A protein surface that mixes charged groups with exposed hydrophobic side chains poses a double problem: a binder must cover the nonpolar atoms while compensating the polar ones for the water they lose. Here an antibody Fv faced such a surface, formed by helices and loops of a Chiangmaivirus nucleotidyltransferase.

Target sequence: MLNKEQIIQELNKFCEKYGVEKSEVEVFSGAALVLRGLRDYAADVDMYVHRETCQRLIDTGDFKISEARRGPQFLRFETDVLDIGDTRFFCDWICEGYNVQSLDSLLQLKLNMNRPKDQKDIQSLRQALTQI

Starting Fv: VH: QVQLQQSDAELVKPGASVKISCKASGYNVNLYPLHWVKQKPEQGLEWIGYIKLDSGDAKYNEKFKGKATLTADKSSSTAYMQLNSLTSEDSAVYFCKMNGTGYWGQGTTLTVSS VL: DIVMTQSQKFMSTSLGNRVSVTCKASQNVFRLVAWFQQKPGQSPKTLIYSASLRFSGVPDRFTGSGSGTDFTLTINNVQSEDLAEYFCQQSFSSPYTFGGGTKLEIK

Backbone model:
Amino acid sequence: MLNKEQIIQELNKFCEKYGVEKSEVEVFSGAALVLRGLRDYAADVDMYVHRETCQRLIDTGDFKISEARRGPQFLRFETDVLDIGDTRFFCDWICEGYNVQSLDSLLQLKLNMNRPKDQKDIQSLRQALTQI
Amino acid sequence: QVQLQQSDAELVKPGASVKISCKASGYNVNLYPLHWVKQKPEQGLEWIGYIKLDSGDAKYNEKFKGKATLTADKSSSTAYMQLNSLTSEDSAVYFCKMNGTGYWGQGTTLTVSS
Amino acid sequence: DIVMTQSQKFMSTSLGNRVSVTCKASQNVFRLVAWFQQKPGQSPKTLIYSASLRFSGVPDRFTGSGSGTDFTLTINNVQSEDLAEYFCQQSFSSPYTFGGGTKLEIK
């Protein structure tokens, strides 16, 4: 439900409210695809911040705490919009001050999931990688 | 820096109620819930609940529902804990603390005595 | 409720020694454990948060380690001012329970 402008607005609000430096934020998955122009909308913003920041955010009580999708040992916390986890992906681009997952990493992520709904993203990623 | 200043010690009779305060001062005190903790002399620490100063949203340890009521005054950055139907089991030191800042209040001693 | 167990109620040591205070959670709490120091007649003071991160102003001879269910507070080069009781607390799941405490005595 979020386009590029809305993703950036949510990240800006988040950084201002919690005193987080934009340079420590890493954006992944669907939100990264939107920021790269390969997709129009994302349902939420998958992201990473430093460990010390994670604890401060958890301490606010503003986030639901859950086990990460990759296994029970990984920590995950979220709002309706933000999804912050312990898992990192390689980032090679800065958009509006935010680190964004690389095209190669995004393609690998989508190929590993390989759901029917991922095929459109896979096509867009393959096309973007061939134009480099 | 965050500072947490609690109200003075209380001596009360069984069956009464008491209201303990905790005033928060410092940067970003509205970001973090203010927690309440009970300590009896020979016992460890028990978590009572927390309250967000800005919203008044509270969460309780089930053990303390009905015993404790948490409220907040946003304009003064002050949290309150009311303890009802006091018995000798409620005699303890009560602390407020604010996670994220790492700071504890100085404690409020409650003595329930006939 | 998650039970936090500090199996050693009392520990005794000499100045300059290294001591380890242990804390075991009854289920996975990830790294969401804090350690507190309480000196006689004082309020608790935060030492460690997120299992291993030192709170501001805490000497580096205090270290925390562990994740999941097993946590350790290590005090290197014990000083006379370390006479205190030490508590762990989990902050993963409400109610946010404390360990029973470990009293450190210095001979």
């Amino acid at each position: 439900m979020l386009n590029k402008e809305q993703i950036i607005q949510e990240l800006n609000k988040f950084c201002e409210k919690y005193g987080v430096e934009k340079s420590e934020v890493e954006v992944f998955s669907g939100a990264a695809l939107v920021l790269r122009g390969l997709r129009d909308y994302a349902a939420d913003v998958d992201m990473y911040v430093h460990r010390e920041t994670c604890q401060r955010l958890i301490d606010t009580g503003d986030f639901k705490i859950s086990e990460a999708r990759r296994g029970p040992q990984f920590l995950r916390f979220e709002t309706d919009v933000l999804d912050i986890g312990d898992t990192r992906f390689f980032c090679d681009w800065i958009c509006e001050g935010y680190n964004v997952q690389s095209l190669d990493s995004l393609l690998q992520l989508k190929l590993n999931m390989n759901r029917p709904k991922d095929q459109k993203d896979i096509q867009s990623l393959r096309q973007a990688l061939t134009q480099i | 820096q965050v500072q947490l200043q609690q109200s003075d010690a209380e001596l009360v009779k069984p069956g009464a109620s008491v209201k303990i305060s905790c005033k928060a001062s410092g940067y970003n005190v509205n970001l973090y819930p203010l927690h309440w903790v009970k300590q009896k002399p020979e016992q460890g620490l028990e978590w009572i609940g927390y309250i967000k100063l800005d919203s008044g949203d509270a969460k309780y340890n089930e053990k303390f529902k009905g015993k404790a009521t948490l409220t907040a005054d946003k304009s003064s950055s002050t949290a309150y804990m009311q303890l009802n139907s006091l018995t000798s089991e409620d005699s303890a030191v009560y602390f407020c603390k604010m996670n994220g800042t790492g700071y504890w209040g100085q404690g409020t001693t409650l003595t329930v005595s006939s | 409720d998650i039970v936090m167990t500090q199996s050693q109620k009392f520990m005794s040591t000499s100045l300059g020694n290294r001591v380890s205070v242990t804390c075991k959670a009854s289920q996975n709490v990830f790294r969401l454990v804090a350690w507190f120091q309480q000196k006689p007649g004082q309020s608790p003071k935060t030492l460690i948060y997120s299992a291993s991160l030192r709170f501001s102003g805490v000497p580096d001879r205090f270290t925390g380690s562990g994740s999941g269910t097993d946590f350790t507070l290590t005090i290197n080069n014990v000083q006379s001012e370390d006479l205190a009781e030490y508590f762990c607390q989990q902050s993963f799941s409400s109610p946010y329970t404390f360990g029973g405490g470990t009293k450190l005595e210095i001979k």

All structures and binding effects were computed, and none was tested experimentally. Binder residues are marked VH or VL and numbered sequentially along each chain; residues without a prefix belong to the target.

## Trial 1: VH 32

VH Y32→F removed the hydroxyl from a ring lying against D59 and T60. The variant was predicted to bind far better than the starting Fv and became the baseline. The phenylalanine kept both contacts and added R56, while VL L32 reached I58 and I65. Losing the hydroxyl probably made the ring easier to bury against the helix.

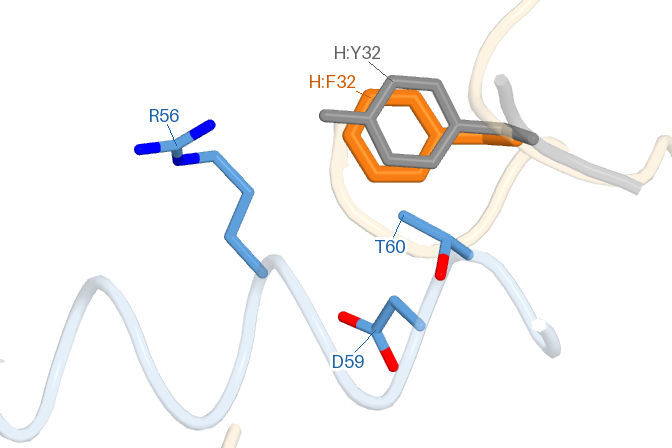
VH Y32→F beside R56, D59 and T60, with the old side chain gray, the new one orange and target residues blue. In every panel, a dashed line is a polar contact in that particular model; the text counts only contacts that most of the models share.

## Trial 2: VL 30 and 52

VL F30→N replaced a ring touching P72 and L75, and VL S52→D replaced a hydrogen-bond partner of R51. As modeled, the pair left binding about unchanged, and the baseline stood. The asparagine hydrogen-bonded to the S66 backbone and the aspartate formed a salt bridge with R51, but VL R31 lost its bridge to D86. Gains and losses may have canceled.

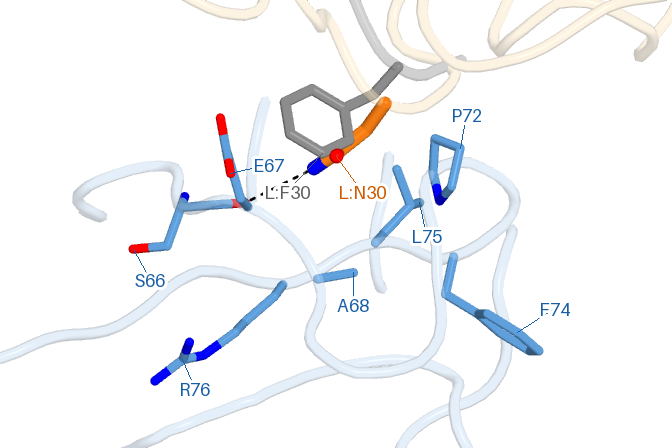
VL F30→N near S66, P72 and L75.

## Trial 3: VH 32 and VL 30

VH F32→Y restored the hydroxyl beside R56, D59 and T60, while VL F30→M replaced the ring on P72 and L75. Following these mutations, the predicted complex was far less stable. No reliable pose emerged, although trial 1 suggested that the returning tyrosine contributed.

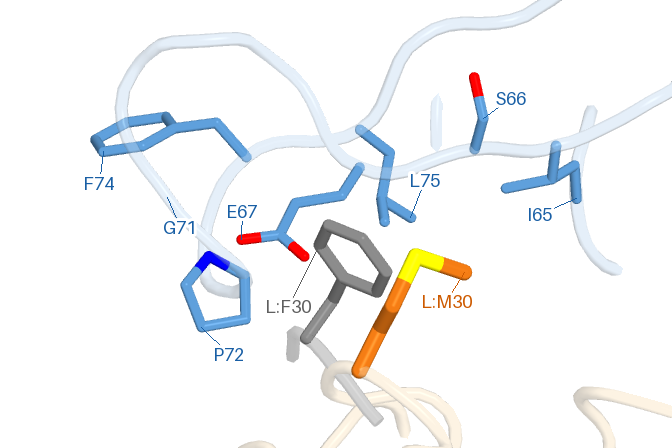
VL F30→M near I65, P72 and L75.

## Trial 4: VH 99 and VL 31

VH N99→H altered a contact with D59. VL R31→W removed an arginine that bridged to D86 and touched both L75 and the like-charged R51. In the model, the pair left the Fv worse at binding. Histidine still met D59, and tryptophan touched R51, C54 and L75 while hydrogen-bonding to D86. However, VL S50 lost its backbone hydrogen bond to R51 and VL L32 left I65, suggesting that added bulk disturbed neighboring contacts.

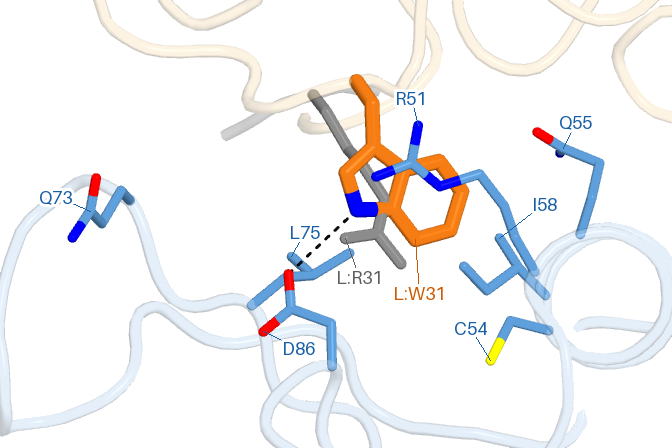
VL R31→W among R51, C54, L75 and D86.

## Trial 5: VH 52 and VL 52

VH K52→N removed the salt-bridge partner of D62, and VL S52→Y replaced the serine bonded to R51. The resulting Fv was expected to be far less able to bind. It could not be placed confidently on the target, so lost charge pairing and crowding both remained possible causes.

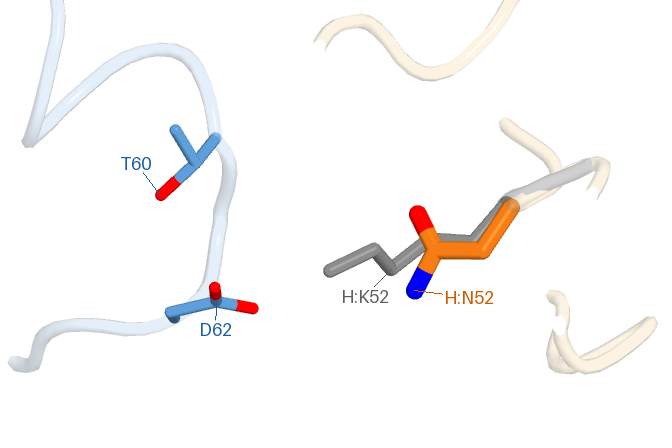
VH K52→N near T60 and D62, overlaid on the baseline pose.

## Trial 6: VL 30 and 31

VL F30→Y added a hydroxyl to the ring on P72 and L75, and VL R31→L replaced the arginine contacting R51, L75 and D86. Computed affinity improved, and both mutations joined VH F32 in the baseline. Tyrosine lay against A68 and P72, and leucine against R51, Q73 and L75. Relief of repulsion with R51 may have outweighed the lost salt bridge, though neither mutation was tested alone.

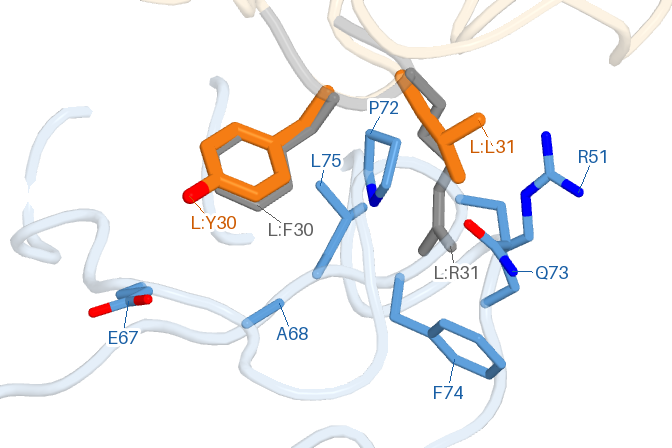
VL R31→L and VL F30→Y beside R51, A68, P72, Q73 and L75.

## Trial 7: VL 49

VL Y49→R replaced a framework ring resting on Q55. The variant was predicted to bind worse than the baseline. Arginine kept that contact and added a salt bridge with D59, so the contacts did not explain the decline. Desolvating and ordering a flexible, charged side chain may have cost more than the bridge returned.

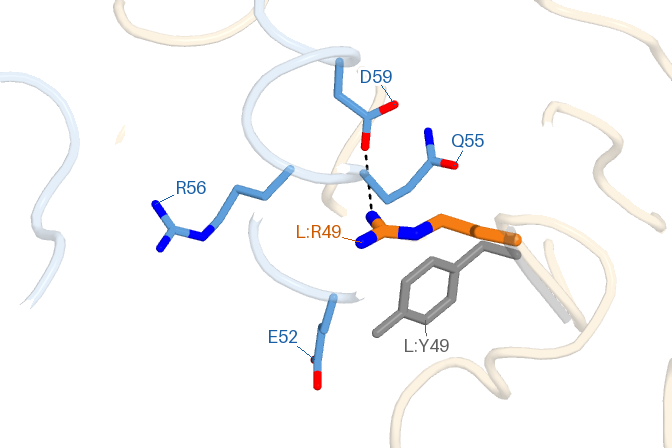
VL Y49→R near Q55 and D59.

## Trial 8: VL 92 and 96

VL F92→Y modified the ring on I65, and VL Y96→L changed a residue with no persistent target contact. Modeled together, they appeared to impair binding. The new tyrosine still touched I65 and the leucine made no steady contact, leaving the cause unclear.

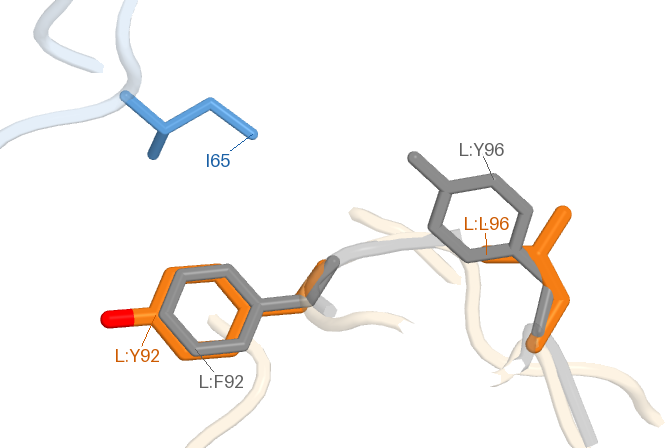
VL F92→Y and VL Y96→L shown with I65.

## Trial 9: VL 31

VL L31→Y put a ring where leucine met R51, Q73 and L75. After this mutation, the modeled complex was less stable. Tyrosine retained R51 and L75 but not Q73. Among other shifts, VH L31 left Y18 and VH K52 lost a hydrogen bond to the T60 backbone. As with tryptophan in trial 4, a large ring here may have nudged the Fv out of register.

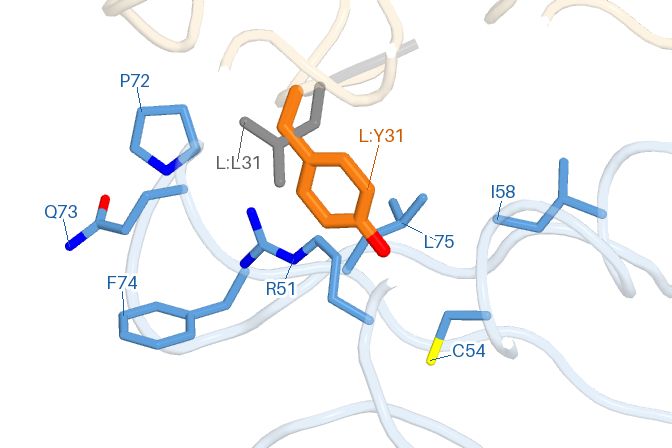
VL L31→Y among R51, Q73 and L75.

## Trial 10: VH 99 and VL 30

VH N99→R changed the residue against D59, while VL Y30→N removed the ring on A68 and P72. In the model, the Fv became far worse at binding. Arginine formed a salt bridge with D59 and asparagine bonded to the S66 backbone, but VL S52 lost its hydrogen bond to R51. The new polar contacts apparently could not offset lost ring packing, added bulk at VH 99, or both.

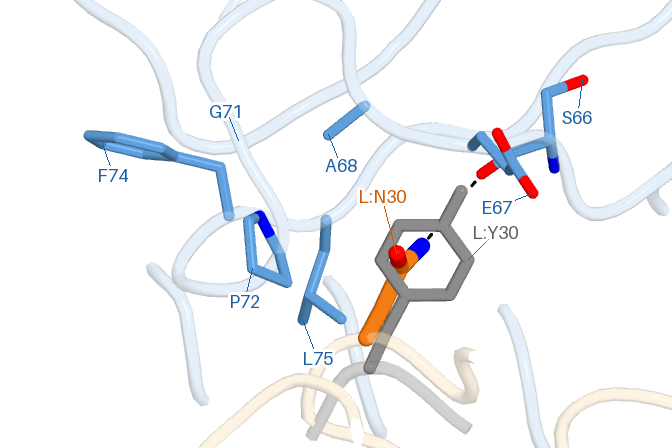
VL Y30→N near S66, A68 and P72.

## Trial 11: VL 28

VL N28→W enlarged a residue that only grazed P72. The variant was expected to be far less able to bind. Tryptophan did settle against P72, so the contacts offered no explanation; an unfavorable change in the antibody loop's shape was one possibility.

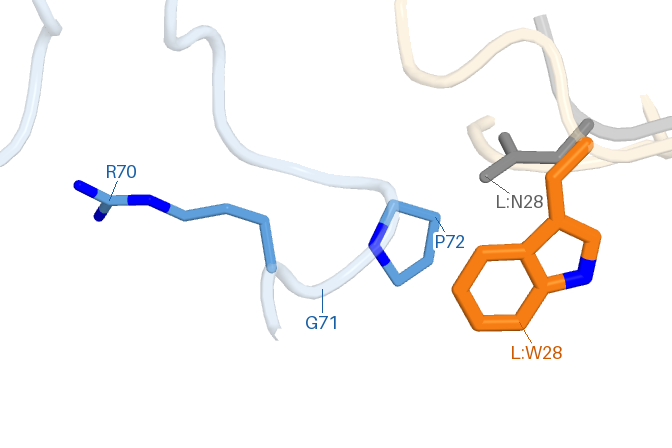
VL N28→W beside R70, G71 and P72.

## Trial 12: VH 52

VH K52→N, now alone, removed the lysine that bridged to D62 and hydrogen-bonded to the T60 backbone. Computed affinity fell far below the baseline's, and no dependable pose was found. The short, neutral amide presumably could not replace those interactions, which may also have accounted for trial 5.

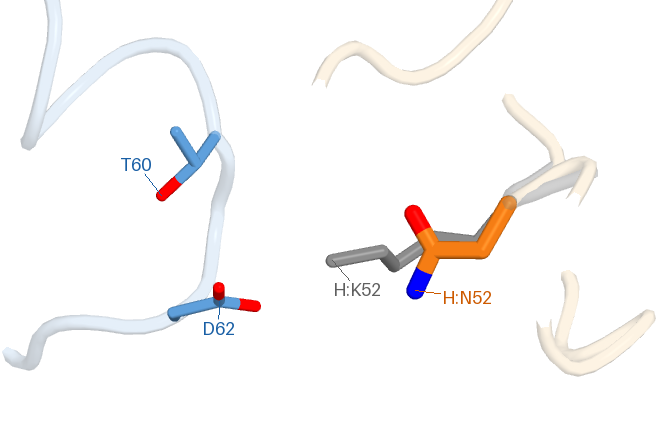
VH K52→N with T60 and D62, superimposed on the baseline pose.

## Trial 13: VH 32 and VL 52

VH F32→L removed the ring against R56, D59 and T60, and VL S52→R replaced the serine bonded to R51. In modeling, the pair appeared to impair binding severely. The pose was too uncertain to assign contacts, but reduced helix packing and repulsion from R51 were both plausible.

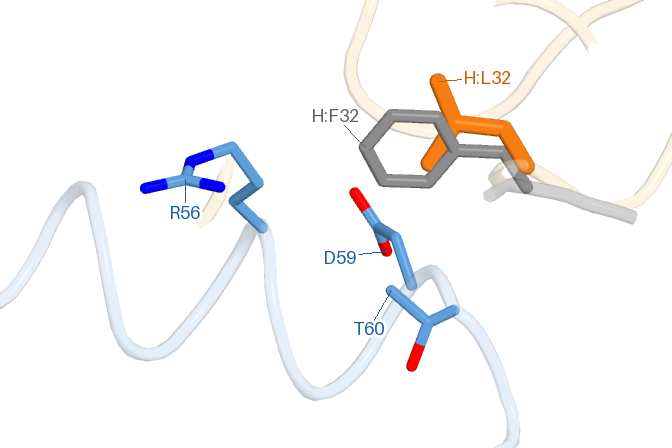
VH F32→L beside R56, D59 and T60.

## Trial 14: VH 33 and VL 92

VH P33→D replaced a proline touching T60, and VL F92→W enlarged the ring on I65. With both mutations, the predicted complex was far less stable and lacked a well-defined pose. A carboxylate near the acidic D59 and D62, loss of proline's rigidity, or crowding at I65 could have been responsible.

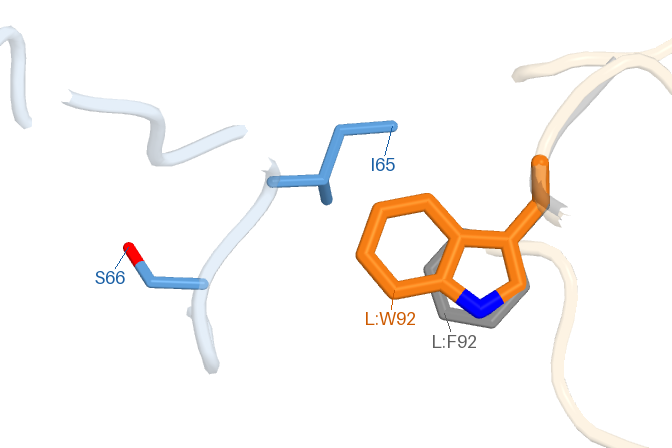
VL F92→W near I65 and S66, overlaid on the baseline pose.

## Trial 15: VH 99 and VL 30

VH N99→K changed the amide against D59, and VL Y30→T removed the ring on A68 and P72. In the model, these mutations left the Fv worse at binding. Lysine formed a salt bridge with D59, while threonine merely brushed P72, F74 and L75. Again, a new charge pair seemed insufficient to cover the costs of the two mutations.

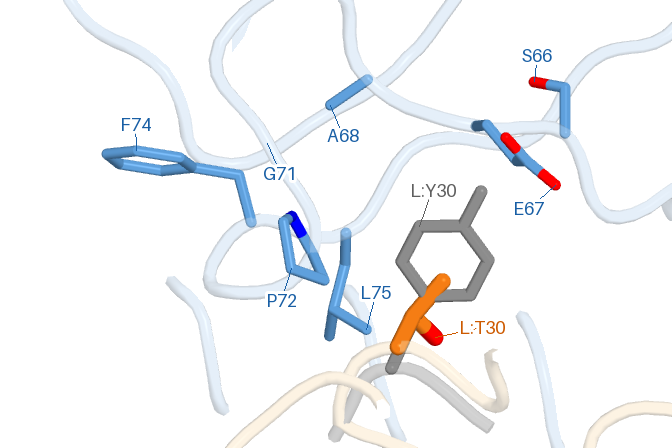
VL Y30→T near A68, P72, F74 and L75.

## The resulting interface

The best design was the baseline established in trial 6, carrying VH Y32→F, VL F30→Y and VL R31→L. It was predicted to bind far better than the starting Fv, with a confidently modeled interface.

Final Fv: VH: QVQLQQSDAELVKPGASVKISCKASGYNVNLFPLHWVKQKPEQGLEWIGYIKLDSGDAKYNEKFKGKATLTADKSSSTAYMQLNSLTSEDSAVYFCKMNGTGYWGQGTTLTVSS VL: DIVMTQSQKFMSTSLGNRVSVTCKASQNVYLLVAWFQQKPGQSPKTLIYSASLRFSGVPDRFTGSGSGTDFTLTINNVQSEDLAEYFCQQSFSSPYTFGGGTKLEIK

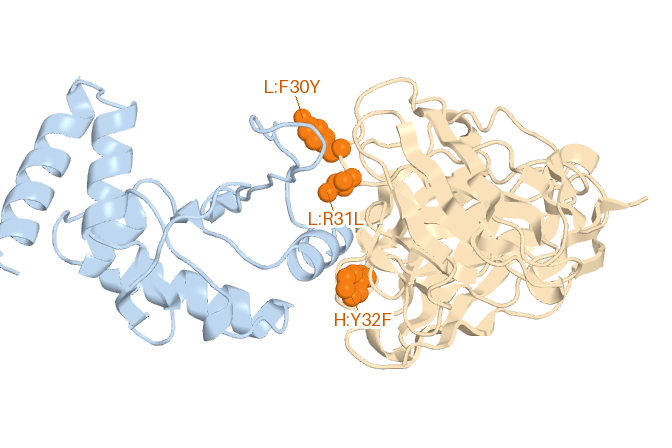
The final complex, with the target pale blue, the binder pale orange and mutated side chains as orange spheres.

On VH, the predictions favored phenylalanine at 32 against R56, D59 and T60, and lysine at 52 to engage D62 and the T60 backbone. Single mutations supported both preferences. VH L31, P33 and N99 completed that side of the interface.

On VL, they favored tyrosine at 30 against A68 and P72 together with a neutral, medium-sized leucine at 31 beside R51 and L75. VL Y49 covered Q55, VL S50 and S52 hydrogen-bonded to R51, and VL L32 and F92 supplied hydrophobic contacts with I58, L75 and I65.

The predictions argued against a ring hydroxyl at VH 32, asparagine at VH 52, and large rings at VL 28 or 31. Every variant with a new salt bridge to D59 also fared worse, although only VL Y49→R was tested alone. Overall, they favored closely fitted, uncharged packing around the existing charge pair with D62.